# Mutations in a minibinder against a MaoC family dehydratase

The target is a MaoC family dehydratase from Labrys.

Target sequence: MSAPPPLRIGPIAARVEADAVRRYREATAFDGMAGNSQEVPATFPAIWLWHPAAKAAFDDLAGEERLIPVLIAQRFSYRRALRIGEEIRFVITRRADASAPDDVQIEAHIEGTDGEVIADFAATYRLFQPEQAR

Starting binder design: SLSAPGTYEFRFTAERDADGVVHLTVVRAGRTFVIDLDLAELARAGAPLALPAGVDDRGDPVLIYADADGDLVRIRARDLDDAN

Structure prediction before any mutation:
């Protein structure tokens, strides 16, 4: 299998929805309780990779060999925290890793609607076949 | 919280065993955590994308994915250094 082609997707509009943040906090909390915090978790923007427009970054991987992208590295860099209710735009890029042919680099750049840079995140996904040949 | 402004990052070592299970290993704060992923089972559940959520409120790594119904499912790490 050759390296997947580079892709750039976006800008994609999204809102930091209070309910989505609550569900994310519940899913990541040790006891399953979100509490009353209004803080947006630093890793929350990773859910925007599931945005319908963003799924294209993975579509050609799933369609041919049904490869499973497994996250092996993640980095978030913030200029400031996201705020509940805020509207943002994000751009996703995908590129192959020339030194690791099974790895795909995903980056997201997040800005406010006025162009203020809020955050970047980068993720490395390793592609696995769903099952070994058995 | 995980700092703002600031950075949050980690990297797993990934290996697949003879039974096809992928083991993600990371060291955080001097402790070793492993997440075990049965990729065939995840594929049947419709979970093509596993995303780390970062750390839980105890500082332990977690992954989450969306199942076929869109619900978030948590995959917890095993703490290999836990004596309790």
């Amino acid at each position: 299998m050759s390296a997947p082609p580079p892709l750039r997707i976006g800008p994609i509009a999204a809102r930091v929805e209070a309910d989505a943040v609550r569900r994310y906090r519940e899913a990541t909390a040790f006891d399953g309780m979100a509490g009353n915090s209004q803080e947006v978790p630093a890793t929350f923007p990773a859910i925007w990779l599931w945005h319908p427009a963003a799924k294209a970054a993975f579509d050609d991987l799933a369609g041919e060999e049904r490869l499973i992208p497994v996250l092996i590295a993640q980095r978030f860099s913030y200029r400031r925290a996201l705020r509940i209710g805020e509207e943002i735009r994000f751009v996703i890029t995908r590129r192959a890793d020339a030194s690791a042919p099974d790895d795909v680099q995903i980056e997201a750049h997040i800005e406010g609607t006025d162009g203020e840079v809020i955050a970047d995140f980068a993720a490395t996904y390793r592609l696995f076949q769903p099952e070994q040949a058995r | 919280s995980l700092s703002a402004p600031g950075t949050y990052e980690f990297r797993f070592t990934a290996e697949r065993d003879a039974d096809g299970v992928v083991h993600l290993t990371v060291v955080r704060a001097g402790r070793t955590f492993v997440i075990d992923l049965d990729l065939a089972e995840l594929a049947r559940a419709g979970a093509p994308l596993a995303l780390p959520a970062g750390v839980d409120d105890r500082g332990d790594p977690v992954l989450i994915y969306a199942d076929a119904d869109g619900d978030l499912v948590r995959i917890r790490a095993r703490d290999l250094d836990d004596a309790n």

Every structure described here is predicted, and every judgement of binding is computed from those predicted interfaces; nothing has been measured.

1. The Y8H variant, set against the starting design as its parent, is predicted to be an equivalent binder of the target. Position 8 lies on the binder's first strand, where Y8 rests against target T43 and F76 and pairs backbone to backbone with F76. H8 keeps that pairing and leans on target A42 and Y78 instead. One aromatic ring replaces another, which probably explains the small effect. The parent is unchanged.

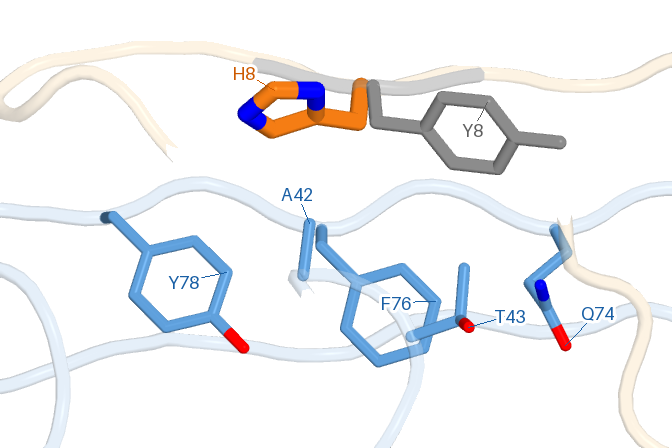
Close-up of Y8H with target residues A42, T43, Q74, F76 and Y78; the old side chain is gray, the new one orange and the target blue. Only one of the repeated predictions is pictured each time, with dashes for its possible hydrogen bonds; the text follows the consensus of the predictions, so the two can differ.

2. Predicted effect on affinity, F10K + L39M + P48L: none expected. On the first strand, K10 keeps the backbone pairing of F10 with target Q74. In the first helix, L39 sits against target I68 and F128, while M39 reaches V70, F128 and P130. In a loop, P48 has only slight contact with the target, and L48 settles on W50. Methionine is as oily as leucine, so position 39 probably keeps its character. The parent stays as it was.

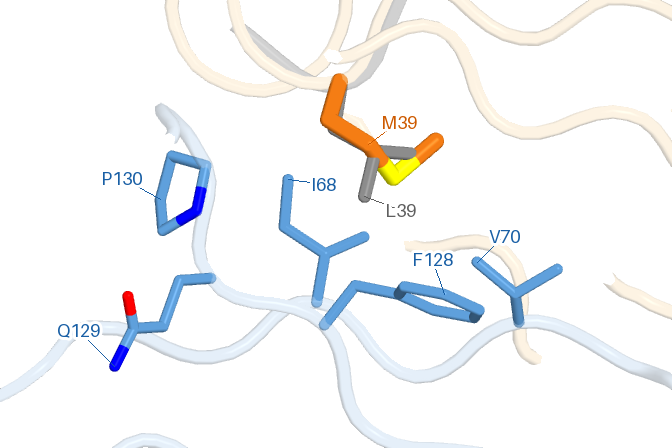
Close-up of L39M with target residues I68, V70, F128, Q129 and P130.

3. For the G6W variant, binding to the target probably persists unchanged. G6, on the first strand, offers the target only a backbone hydrogen bond with Y78. W6 retains it and adds a large aromatic surface against target Y78, R80 and A81. Elsewhere, binder I64 loses its contact with target W50, which may offset the gain. The mutation is not carried forward.

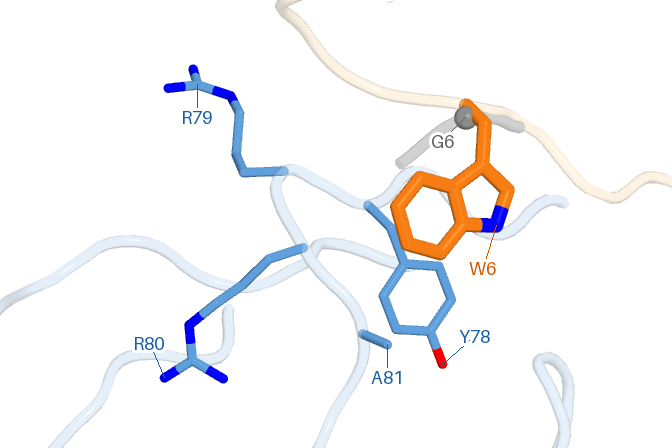
Close-up of G6W with target residues Y78, R79, R80 and A81.

4. It is R16E that is being evaluated, and the resulting binder is predicted to be tighter than the parent. R16, on the first strand, packs on target F128 and its side chain hydrogen-bonds to the backbone of Q129 and P130. E16 keeps only the F128 contact. The contacts at this position therefore do not explain the gain; the new ones lie elsewhere, with binder L42 on target I68 and binder L49 on target L49 and W50. R16E is carried forward into the new parent.

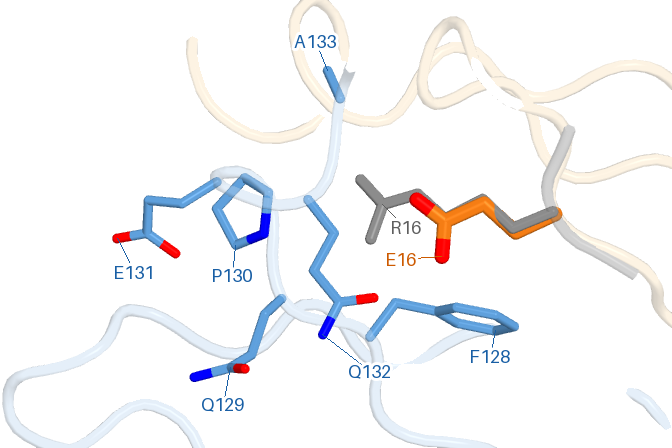
Close-up of R16E with target residues F128, Q129, P130, E131, Q132 and A133.

5. The P5K + A47F + I64N variant, set against the parent, is predicted to be a weaker binder of the target. On the fifth strand, I64 packs on target Y24, A27 and T28; N64 keeps only T28. In the loops, K5 loses most of the contact P5 had with target R79, and F47 finds no steady partner. Putting a polar side chain in a largely nonpolar contact is a likely contributor, though the three mutations cannot be separated. The parent stands.

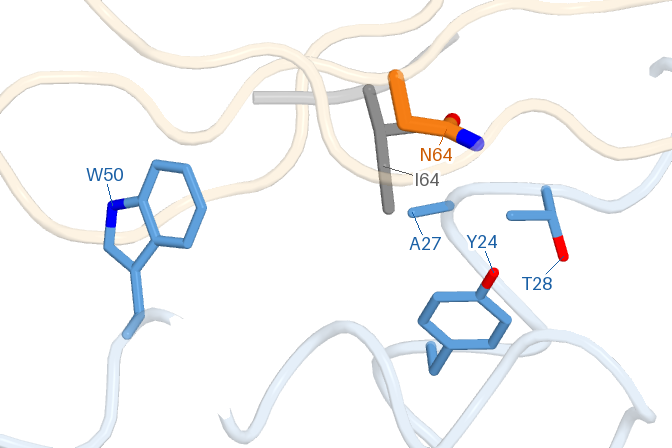
Close-up of I64N with target residues Y24, A27, T28 and W50.

6. Predicted effect on affinity, R11Q + L39W + L49Q: strongly detrimental. L49 is a loop residue packed among target L49, W50, F58 and Y125, and Q49 gives up nearly all of this. W39, in the first helix, trades target F128 for V70, and Q11, on the first strand, loses the packing of R11 on A73. Polar glutamine probably suits the greasy surroundings of position 49 poorly, but the size of the loss belongs to the set. None of it is kept.

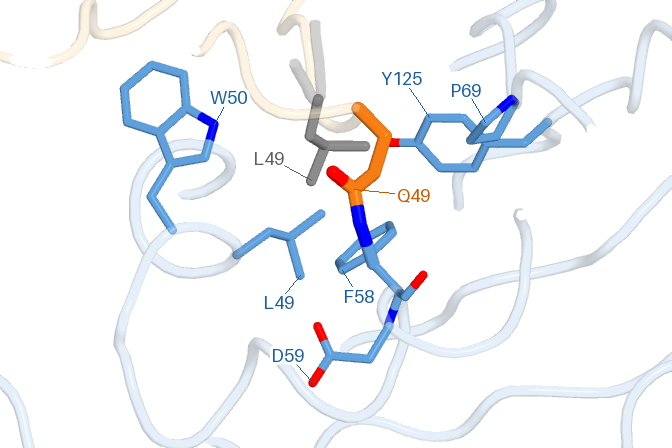
Close-up of L49Q with target residues L49, W50, F58, D59, P69 and Y125.

7. For the A43E variant, binding to the target probably persists unchanged. A43 sits in the first helix and makes only slight contact with target I68. E43 is longer and packs on target P130 without finding a charged partner. A contact with one proline is probably too little to shift the balance. The parent remains the same.

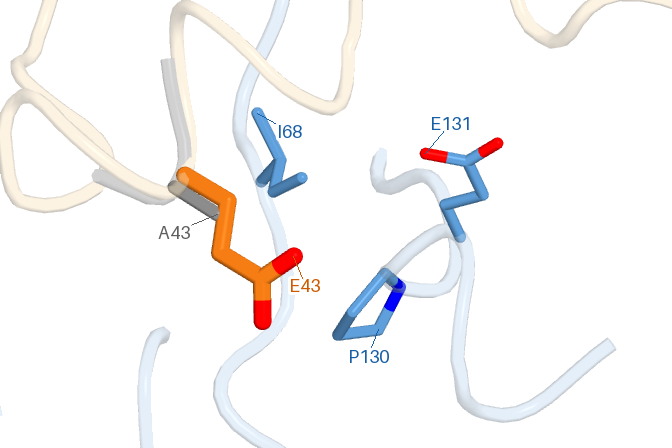
Close-up of A43E with target residues I68, P130 and E131.

8. It is P52T that is being evaluated, and the resulting binder is predicted to be as tight as the parent. P52, at the fourth strand, packs on target A46, L71, Q74 and F76. T52 holds A46, adds Y24 and hydrogen-bonds to Q74, but gives up L71 and F76. The polar gain and the lost packing probably cancel. The parent keeps P52.

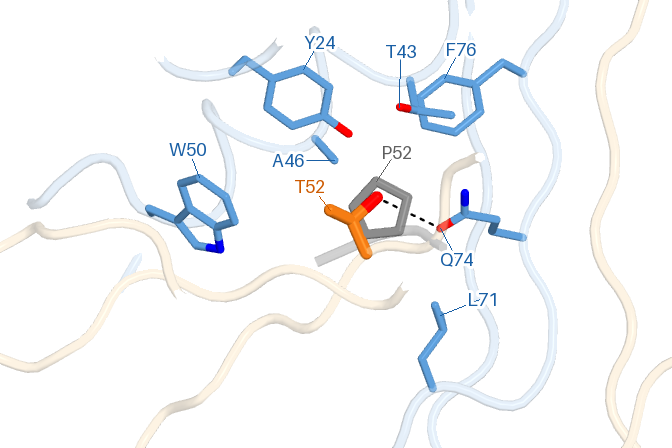
Close-up of P52T with target residues Y24, T43, A46, W50, L71, Q74 and F76.

9. The G6L + E9M + A14V variant, set against the parent, is predicted to be a weaker binder of the target. All three positions are on the first strand. L6 keeps the backbone bond to target Y78 but adds no packing. M9 still touches target R75, without the salt bridge E9 makes there. V14 gains contact with target I72 and F128. Losing a charge opposite an arginine may contribute, but the set does not isolate it. The parent holds.

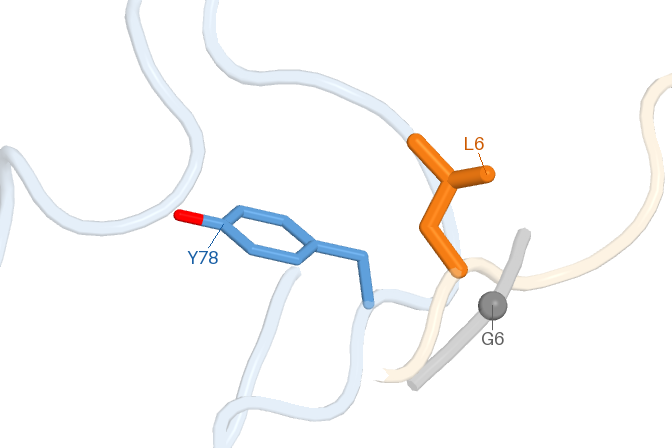
Close-up of G6L with target residue Y78.

10. Predicted effect on affinity, F12Y + L49Q + R58Q: detrimental. Y12, on the first strand, retains both the packing and the backbone pairing of F12 with target I72, and loop residue Q58 still packs on target F30 as R58 does. The visible change is at loop position 49, where Q49 keeps target F58 but loses L49, W50 and Y125. Polarity in a hydrophobic setting is again the likely problem, though not an isolated one. The parent is retained.

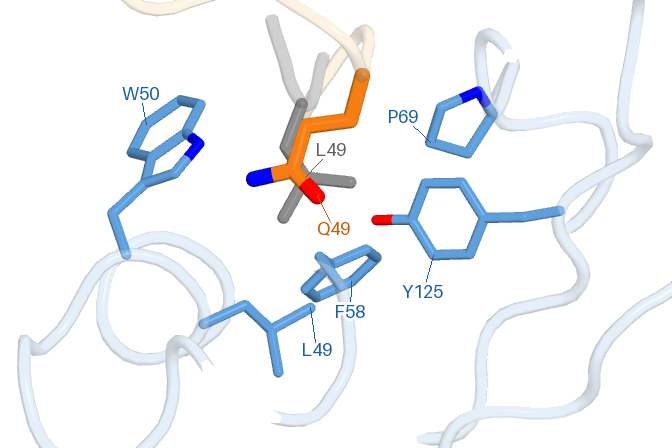
Close-up of L49Q with target residues L49, W50, F58, P69 and Y125.

11. For the S1Q + L24V + L42A variant, binding to the target probably deteriorates. On the second strand, L24 packs on target V70, and the shorter V24 only grazes it. A42, in the first helix, still touches target I68, and Q1, in the opening loop, gains a backbone pairing with target A42. Lost side-chain bulk is a plausible cause, but it occurs at both 24 and 42. No mutation is carried forward.

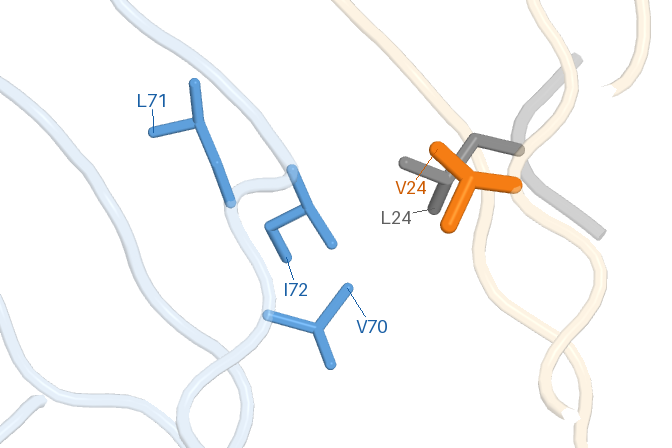
Close-up of L24V with target residues V70, L71 and I72.

12. It is F10I + L63Y + Y65V that is being evaluated, and the resulting binder is predicted to be as tight as the parent. I10, on the first strand, keeps the packing and backbone pairing of F10 with target Q74. On the fifth strand, Y63 gains packing and a side-chain hydrogen bond to the backbone of target L71, while V65 loses a slight contact with W50. Gains at 63 are probably offset by losses elsewhere, including the salt bridge from binder E9 to target R75. The parent is unaltered.

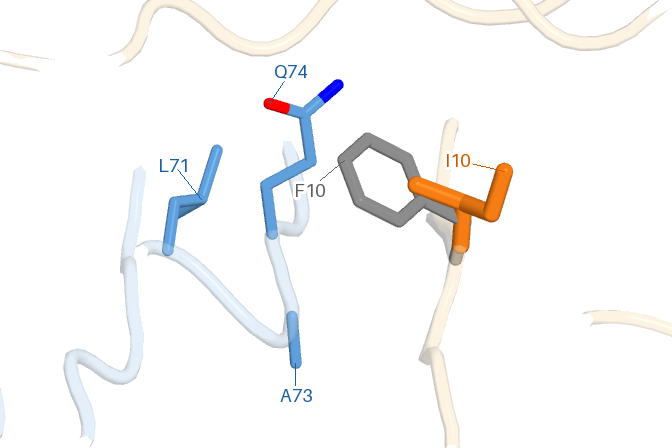
Close-up of F10I with target residues L71, A73 and Q74.

13. The S1A + L39Q + A50M variant, set against the parent, is predicted to be a weaker binder of the target. In the first helix, Q39 abandons target I68 and F128 for E131, where it also bonds to the backbone. In the loops, M50 swaps a backbone bond to target Y125 for packing on V70, and A1 pairs with target A42. Exchanging an oily side chain for a polar one at 39 may explain part of the loss. The parent persists.

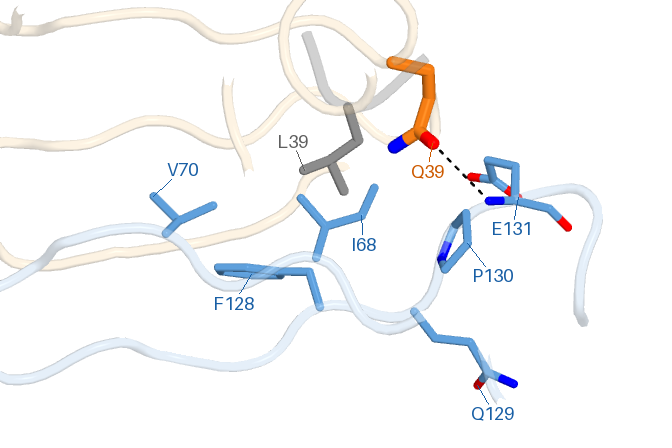
Close-up of L39Q with target residues I68, V70, F128, Q129, P130 and E131.

14. Predicted effect on affinity, A47E + A66I + R74W: detrimental. On the sixth strand, the side chain of R74 hydrogen-bonds to the backbone of target A27 and A29; W74 keeps only A27. I66, on the fifth strand, still packs on target W50, and loop residue E47 gains a salt bridge with target K55. Tryptophan has less hydrogen-bonding capacity than arginine, a possible reason that the new salt bridge does not rescue the set. The parent is kept.

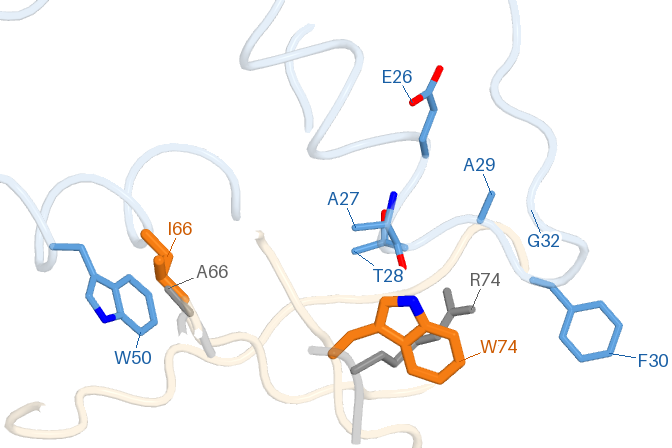
Close-up of R74W and A66I with target residues E26, A27, T28, A29, F30, G32 and W50.

15. For the P48R + P52T + G54S variant, binding to the target probably improves. The side chain of loop residue R48 hydrogen-bonds to the backbone of target W50. On the fourth strand, T52 bonds to target Q74 and S54 to T43, where P52 and G54 make no such bonds. New polar partners are the likely reason, but credit goes to the set: P52T alone is predicted neutral, and the other two are not tested singly. All three join R16E in the new parent.

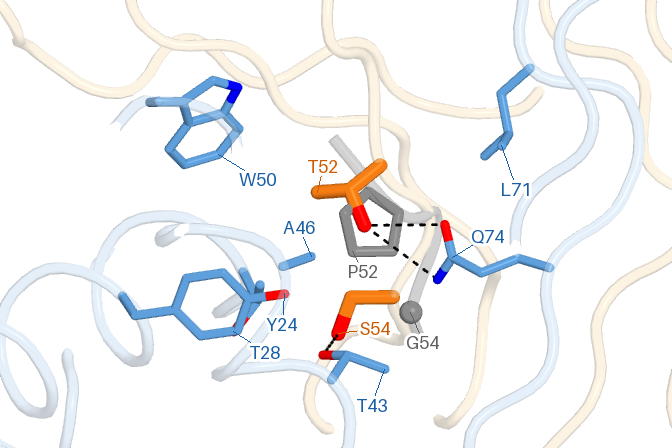
Close-up of P52T and G54S with target residues Y24, T28, T43, A46, W50, L71 and Q74.

16. It is L24G that is being evaluated, and the resulting binder is predicted to be far looser than the parent. L24, on the second strand, packs on target V70; G24 has no side chain to do so and touches nothing steadily. No other contact changes, so the missing hydrophobic bulk is the likely cause. Because the mutation stands alone, the loss belongs to this position. The parent retains L24.

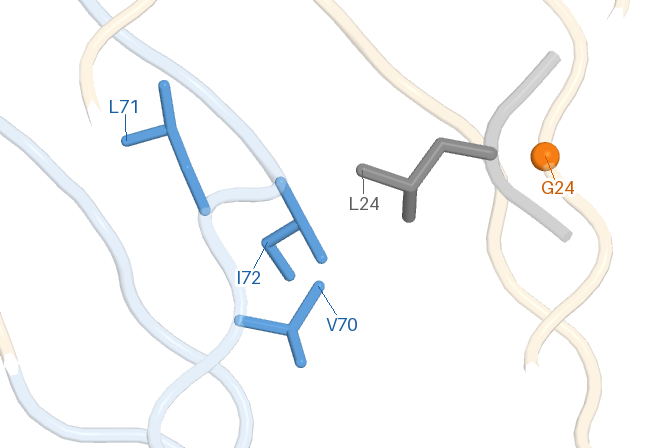
Close-up of L24G with target residues V70, L71 and I72.

17. The L49Y + A50P + R76D variant, set against the parent, is predicted to be a weaker binder of the target. In the loop, Y49 packs on target I68 and P69, and P50 keeps its backbone bond to W50 while touching more of the target. On the sixth strand, however, D76 loses the side-chain bond that R76 makes to the backbone of target F30. The shorter, oppositely charged side chain is a plausible culprit, not a proven one. The parent stays.

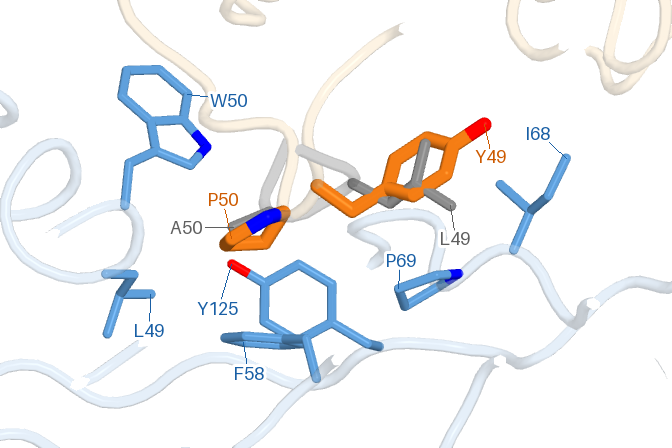
Close-up of A50P and L49Y with target residues L49, W50, F58, I68, P69 and Y125.

18. Predicted effect on affinity, G6V + Y8M + A43F: none expected. On the first strand, V6 loses the backbone pairing with target Y78, and M8 keeps its pairing with F76 but not the side-chain packing of Y8. In the first helix, F43 gains contact with target R66 and I68. The added aromatic surface may compensate for the losses on the strand. The parent goes forward without these mutations.

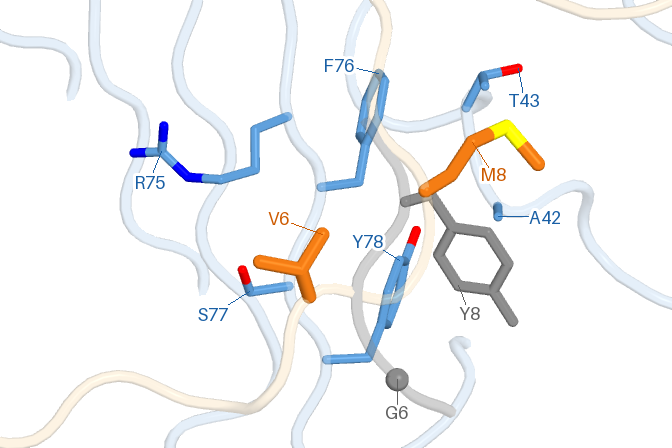
Close-up of Y8M and G6V with target residues A42, T43, R75, F76, S77 and Y78.

19. For the L39K + D56E + R58E variant, binding to the target probably deteriorates. K39, in the first helix, still packs on target I68 and F128 and gains a side-chain bond to the backbone of Q129. Near the fourth strand, E56 loses the contact D56 has with target F30, and E58 barely reaches it. Weaker contact with that phenylalanine may contribute, as may a charge at 39. The parent is not replaced.

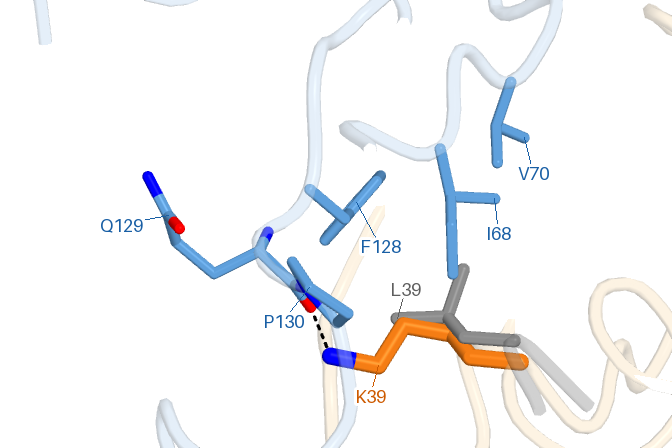
Close-up of L39K with target residues I68, V70, F128, Q129 and P130.

The best design overall is therefore the starting sequence with R16E, P48R, P52T and G54S, and it is predicted to bind better than the start.

Final design: SLSAPGTYEFRFTAEEDADGVVHLTVVRAGRTFVIDLDLAELARAGARLALTASVDDRGDPVLIYADADGDLVRIRARDLDDAN

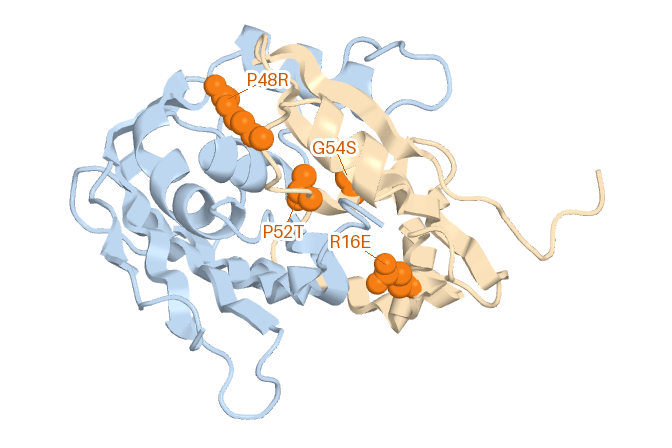
The whole final complex, with the target pale blue, the binder pale orange and the side chains that differ from the start as orange spheres.

What this target wants from a binder, as far as the predictions go, is first of all oily side chains against its hydrophobic surface. The clearest case is position 24, where leucine meets target V70: glycine alone is strongly unfavorable, and valine appears in a weaker set. Position 39, facing target I68 and F128, tolerates methionine in a neutral set, whereas tryptophan, glutamine and lysine all occur in weaker ones. Isoleucine at 64 and leucine at 49 also look worth keeping, although their replacements were always tested in company.

Around the edge, the predictions favor polar side chains with a definite partner: arginine at 48 for the backbone of target W50, threonine at 52 for Q74, and serine at 54 for T43, taken together. Arginines at 74 and 76, which reach the backbone of the target's A27–F30 stretch, seem better left alone, with the same doubt about grouped mutations. Glutamate at 16 is favored on its own, for reasons the contacts leave open.

Positions 8 and 43 accept varied side chains with little predicted effect, and so does 10 within mixed sets. Position 6 takes tryptophan neutrally, but extra bulk there brings no predicted gain. What to avoid is trimming or polarizing the oily contacts, and assuming that one new contact or salt bridge will pay for losses elsewhere.